# Varying a nanobody against a Pseudomonas DUF7668 protein

The target is a DUF7668 domain-containing protein from an unclassified Pseudomonas.

Target sequence, possibly a single domain: MRVLPHEASKELLSIITLLTNGQYQKIESLTSKGGLTADEMCRAIDDYGQKLTTPTSEELNSSIDAIKINCSNKEAWSIQLPLWTEEEGESDLTLEVTVTLSNGDGIQIQIENIHIL

Starting nanobody, numbered sequentially along the chain: DVQLVESGGGLVQPGGSLRLSCAASGRTISNHLVGWFRQAPGKAREFVVAIYRDVPFNDAVSLEGRFTISRDNAKNTVYLQINSLRPEDTAVYYCASSGYFVLELIGDPDEYDYWGQGTLVTVSS

Every structure and binding outcome here comes from computation, not experiment.

## The three CDR loops

True or false: aspartate in place of Asn31 and proline in place of Phe101 weaken the nanobody's predicted binding.

Result: True, by a wide margin, and no reliable pose emerges. In the parent sequence, Asn31 hydrogen-bonds to the backbone of target Asp105, while Phe101 rests against Glu11 and Ser14 on a target helix. Proline lacks a backbone NH and may distort CDR3, though either change could be responsible.

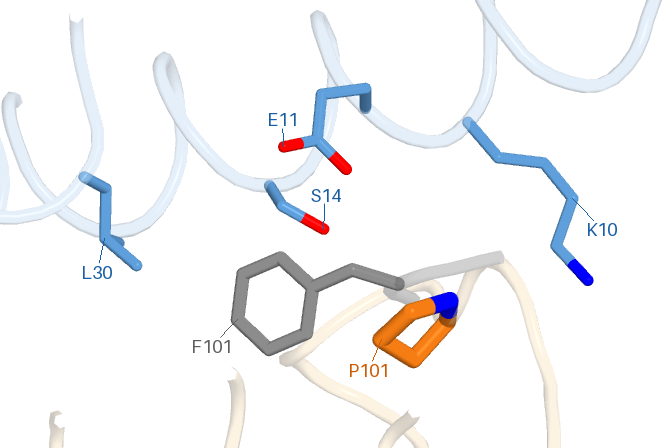
Proline in place of Phe101 near target Glu11, Ser14 and Leu30, with the old side chain gray, the new one orange and target residues blue. Only one of the repeated predictions is pictured each time, with dashes for its possible hydrogen bonds; only those that persist from model to model count as bonds in the text.

Quick check on histidine in place of Asn31 and threonine in place of Val55: predicted gain, loss, or wash?

Result: A large loss, with the binding arrangement uncertain. Val55, in CDR2, normally nestles against target Lys26, Ser29 and Leu30. Threonine's hydroxyl may suit that patch poorly, and histidine may not reproduce Asn31's hydrogen bond.

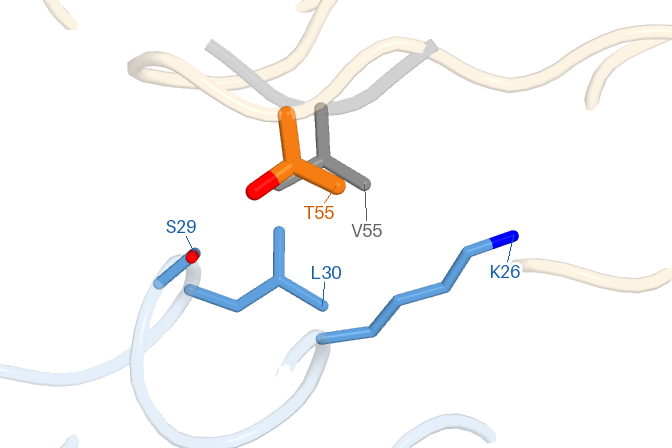
Threonine in place of Val55, beside target Lys26, Ser29 and Leu30.

How is a variant with glutamate in place of Asp54 and aspartate in place of Glu104 predicted to fare against the parent sequence?

Result: It fares worse and cannot be placed reliably. Neither original residue touches the target consistently, and both changes keep the charge, so the contacts offer no explanation.

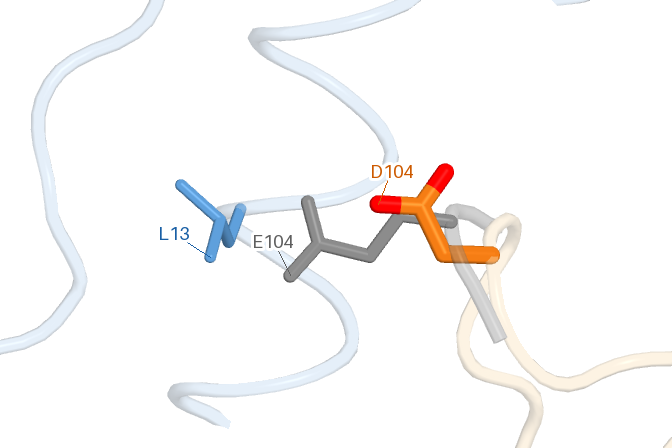
Aspartate in place of Glu104, shown with target Leu13.

True or false: alanine in place of Val55 and phenylalanine in place of Leu103 weaken predicted binding.

Result: True, and the pose is uncertain. Leu103, in CDR3, lies against target Ser14, Thr17 and Leu18, and its backbone hydrogen-bonds to Ser14. A rigid ring may fit there less well, while alanine offers less surface to the target's Leu30 patch.

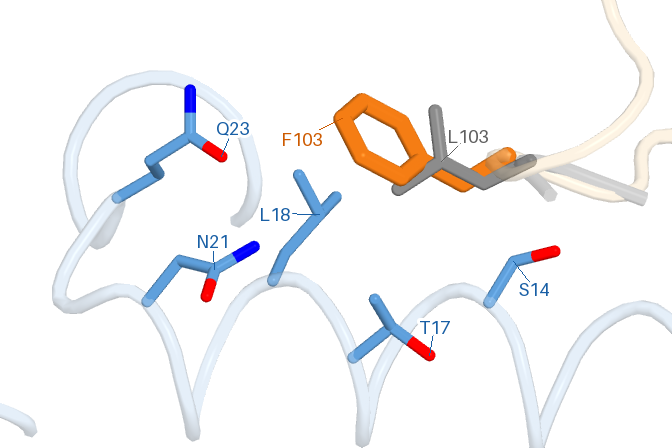
Phenylalanine in place of Leu103, near target Ser14, Thr17 and Leu18.

Arginine in place of Tyr100 and threonine in place of Leu103: predicted gain, loss, or wash?

Result: A heavy loss, leaving no dependable pose, so the starting nanobody remains the parent sequence. Tyr100 leans on target Glu7, which arginine could in principle attract. Giving up both the ring and leucine's nonpolar bulk may outweigh that.

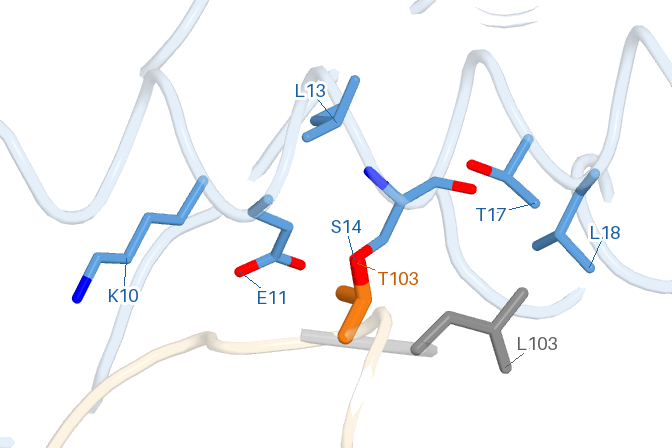
Threonine in place of Leu103, overlaid on the parent's pose near target Ser14, Thr17 and Leu18.

## Around the target's Glu11 and Ser14

How does the model rate tyrosine in place of Thr28 and arginine in place of Tyr52?

Result: The variant fares better and becomes the parent sequence. Tyr52 hydrogen-bonded to target Glu11. Arg52 forms a salt bridge there, keeps the contact with Leu30, and bonds to the backbone of Ile107, as the binder's Arg53 did before. Tyr28, like threonine, only grazes target Asp105.

CDR1 also shifts: Asn31 leaves target Asp105 for the Ile107 backbone, and His32 engages target Gly104 and Asp105. The new charge pair is a plausible source of the gain, although the two changes are not separated.

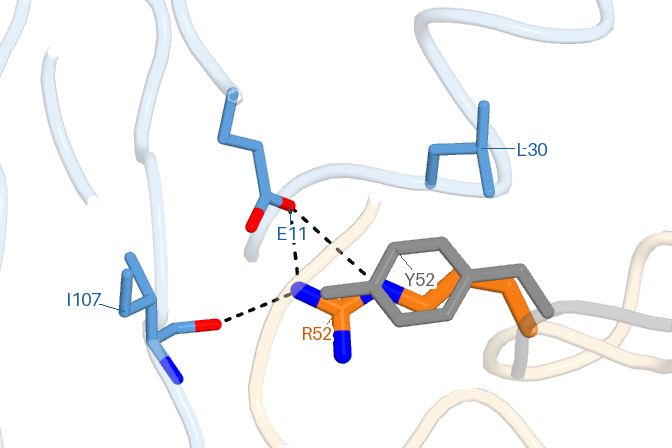
Arginine in place of Tyr52, with target Glu11, Leu30 and Ile107.

True or false: histidine in place of Arg27 and serine in place of Leu103 weaken predicted binding.

Result: True, severely, and no trustworthy pose is found. The parent's Arg27 rests on target Gly104, and its Leu103 covers Thr17 and Leu18. Small, polar serine probably leaves that helix surface exposed.

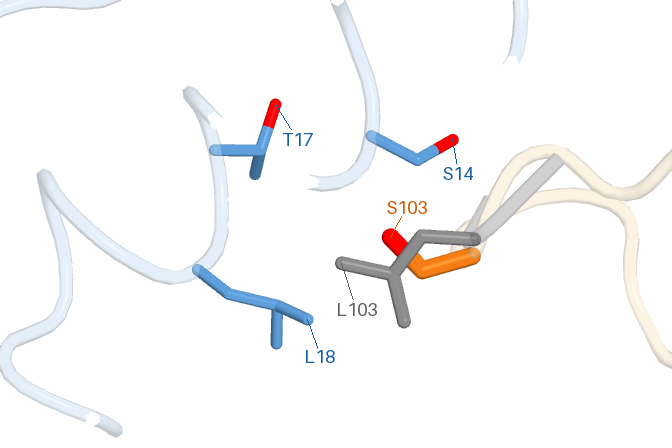
Serine in place of Leu103, overlaid on the parent's pose beside target Ser14, Thr17 and Leu18.

Leucine in place of Gly99 and tyrosine in place of Phe101: gain, loss, or wash in the prediction?

Result: A large loss, without a settled pose. Gly99 makes a backbone-to-backbone hydrogen bond with target Ile107, a close approach that may leave no room for a side chain. Phe101 sits among target Glu11, Ser14 and Leu30, where an added hydroxyl could also crowd the fit.

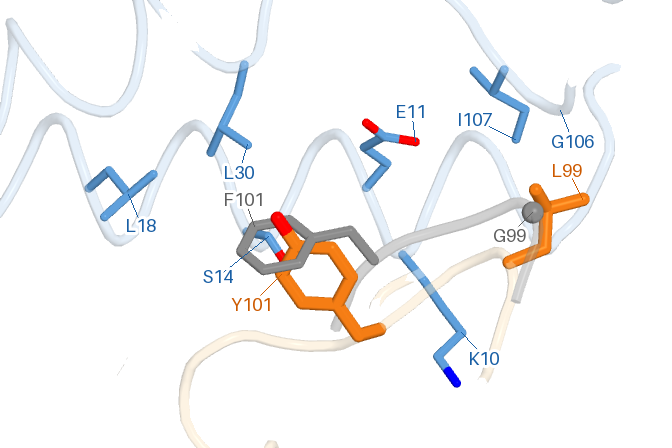
Leucine in place of Gly99 and tyrosine in place of Phe101, near target Glu11, Ser14, Leu30 and Ile107.

How are glutamate in place of Arg27 and glycine in place of Leu103 expected to fare?

Result: Far worse, with the pose in doubt, so the parent sequence stands. Glycine has no side chain to cover target Thr17 and Leu18. Glutamate reverses the charge beside target Gly104 and may be repelled by neighboring Asp105.

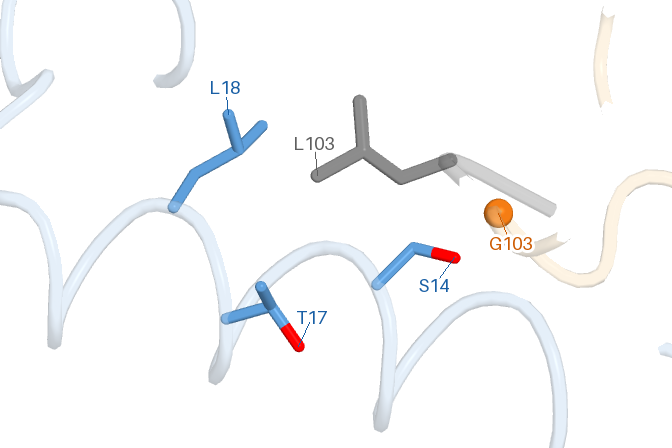
Glycine in place of Leu103, overlaid on the parent's pose by target Ser14, Thr17 and Leu18.

## The target's Gly104 loop and Lys10

True or false: leucine in place of Arg27 and alanine in place of Val102 weaken predicted binding.

Result: False, it strengthens, and both changes are carried forward. Leu27 only brushes target Gly104, but the binder's Tyr28 now lies against that glycine and bonds to it backbone to backbone, while His32 loses its contacts with the loop. Ala102 touches target Lys10 as valine did, and Leu103 adds contact with target Ser14. The gain may come from these neighbors resettling.

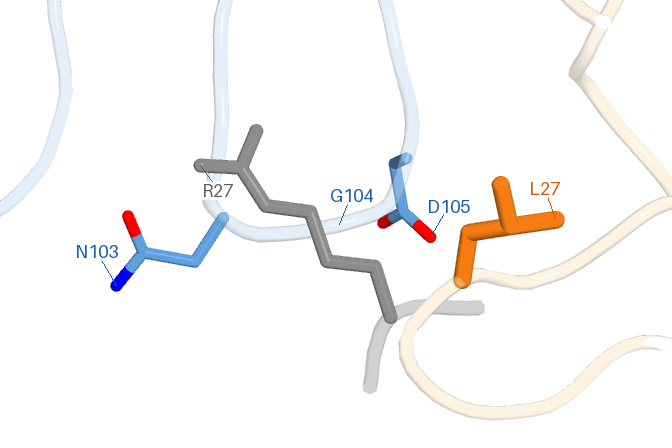
Leucine in place of Arg27, beside target Asn103, Gly104 and Asp105.

Quick check on tyrosine in place of Leu103 and aspartate in place of Glu111: predicted gain, loss, or wash?

Result: A large loss. Tyr103 keeps leucine's contacts with target Ser14, Thr17 and Leu18. However, Glu111 formed a salt bridge with target Lys10, which the shorter aspartate hardly reaches. That broken pair is a likely cause, though the bulkier ring may contribute.

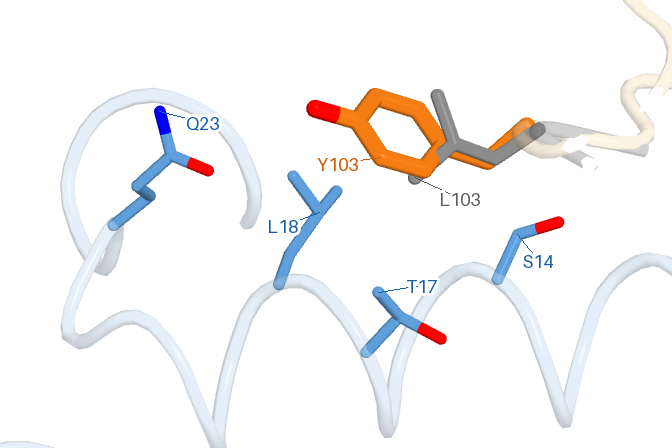
Tyrosine in place of Leu103, against target Ser14, Thr17 and Leu18.

How do aspartate in place of Asn58 and valine in place of Ala102 compare with the parent sequence in the model?

Result: They fare about equally, and the parent is kept. Position 58 makes no lasting target contact either way, and valine meets target Lys10 as alanine does. Position 102 seems to accept either, hinting that the earlier gain owed more to Leu27.

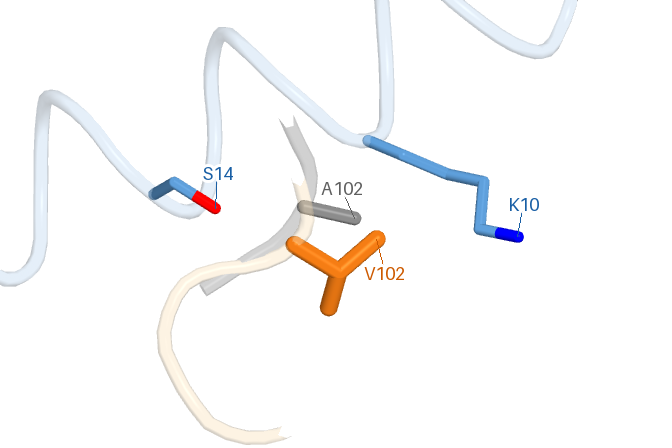
Valine in place of Ala102, near target Lys10 and Ser14.

## The target's Leu30 patch and neighboring helix

True or false: isoleucine in place of Arg53 and alanine in place of Val55 weaken predicted binding.

Result: True, greatly, and no convincing pose remains. Arg53 lies on target Leu30 and hydrogen-bonds to its backbone, a bond isoleucine's side chain cannot make. Alanine probably thins the contact with the same patch.

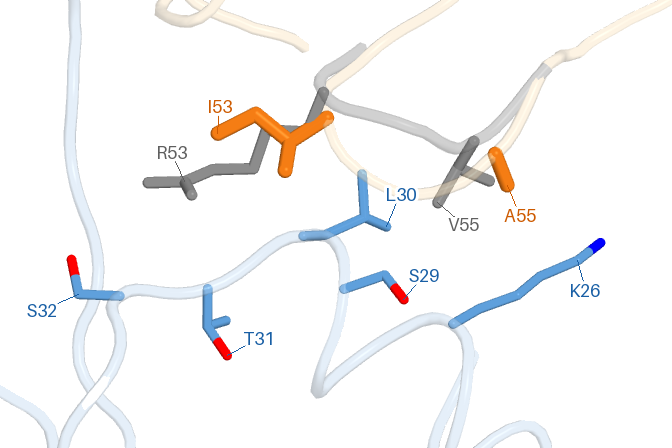
Isoleucine in place of Arg53 and alanine in place of Val55, overlaid on the parent's pose near target Lys26, Ser29 and Leu30.

Aspartate in place of Asn31 and leucine in place of Phe101: predicted gain, loss, or wash?

Result: A gain, giving a new parent sequence. Asp31 hydrogen-bonds to target Gln108, whereas asparagine bonded to the Ile107 backbone. Leu101 keeps the backbone bonds to target Glu11 and Ser14, but its packing narrows to Ser14. The binder's Arg53 gains a bond to the backbone of target Thr31, while Tyr28 lets go of target Gly104 and Tyr100 of target Ile107.

The contacts do not clearly explain the gain. Asp31 also appeared in the first variant, so that loss may reflect the proline or the different parent.

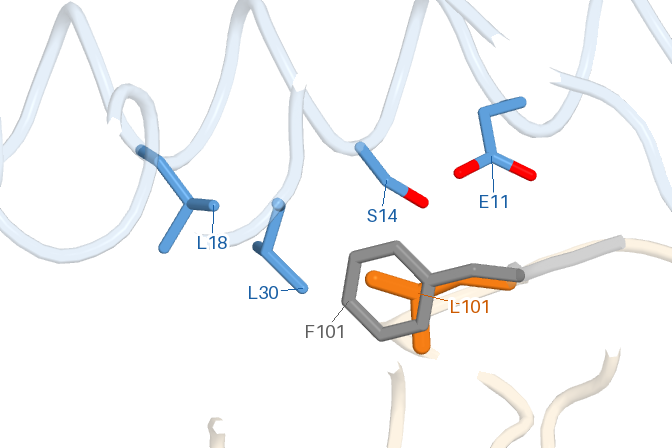
Leucine in place of Phe101, among target Glu11, Ser14, Leu18 and Leu30.

How are arginine in place of Tyr100 and tyrosine in place of Leu101 predicted to fare?

Result: Much worse, with no reliable pose. Tyr100 spans target Glu7 and Lys10, and the lysine could repel arginine. Tyrosine may be too large or polar for Leu101's spot beside target Ser14. Each change has now appeared in two losing variants, though never alone.

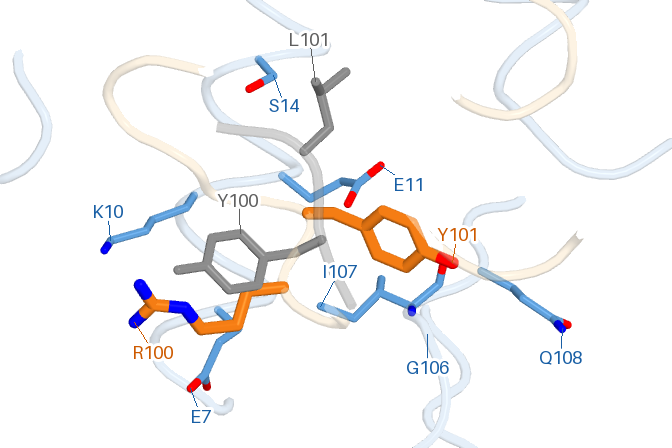
Arginine in place of Tyr100 and tyrosine in place of Leu101, overlaid on the parent's pose near target Glu7, Lys10, Glu11 and Ser14.

True or false: phenylalanine in place of Arg52 and phenylalanine in place of Tyr100 weaken predicted binding.

Result: True, by a lot, so the parent sequence stays. Phe100 preserves the contacts with target Glu7 and Lys10. Phe52 touches target Glu11 and Leu30 but forfeits both the salt bridge and the Ile107 bond, the likelier cause. The binder's Arg53 also shifts its backbone partner from target Thr31 to Leu30.

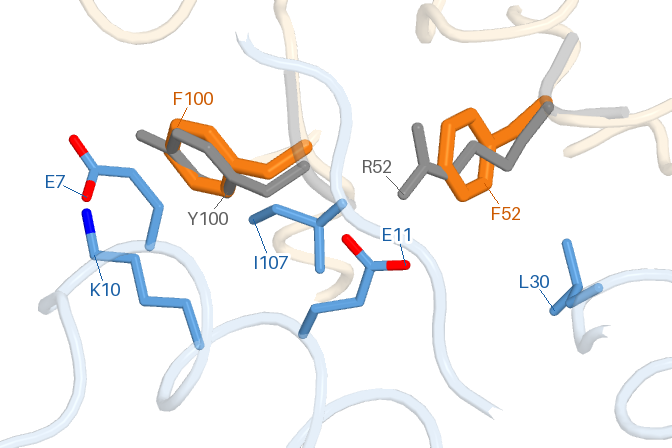
Phenylalanine in place of both Arg52 and Tyr100, with target Glu7, Lys10, Glu11, Leu30 and Ile107.

## What this target wants

The best design carries Leu27, Tyr28, Asp31, Arg52, Leu101 and Ala102. It is predicted to bind far better than the start, with a confidently modelled interface.

Final sequence: DVQLVESGGGLVQPGGSLRLSCAASGLYISDHLVGWFRQAPGKAREFVVAIRRDVPFNDAVSLEGRFTISRDNAKNTVYLQINSLRPEDTAVYYCASSGYLALELIGDPDEYDYWGQGTLVTVSS

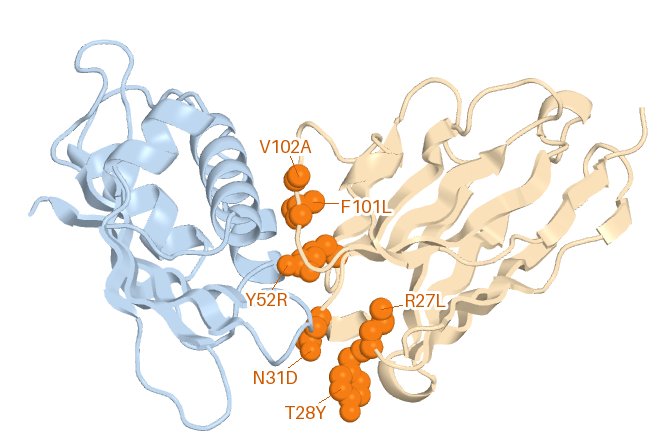
The final complex, with the target pale blue, the binder pale orange and side chains that differ from the start as orange spheres.

Because every variant pairs two changes, single-position preferences are inferences. The predictions favor two salt bridges: binder Arg52 to target Glu11, and binder Glu111 to target Lys10. Along that same target helix, they favor an aromatic ring at binder position 100, leucine at 101 and 103, and alanine or valine at 102.

On the target's Leu30 patch, they favor Arg53 for backbone hydrogen bonds and Val55 for nonpolar contact, supported by Phe57. Near target Asp105 to Gln108, they favor His32 for packing, Asp31 as a hydrogen-bond acceptor, and Gly99 for a close backbone approach.

The predictions argue against removing the charge at binder position 52, shortening Glu111, enlarging Gly99, or replacing Arg53, Val55 or Leu103. They also disfavor arginine at 100 and proline or tyrosine at 101.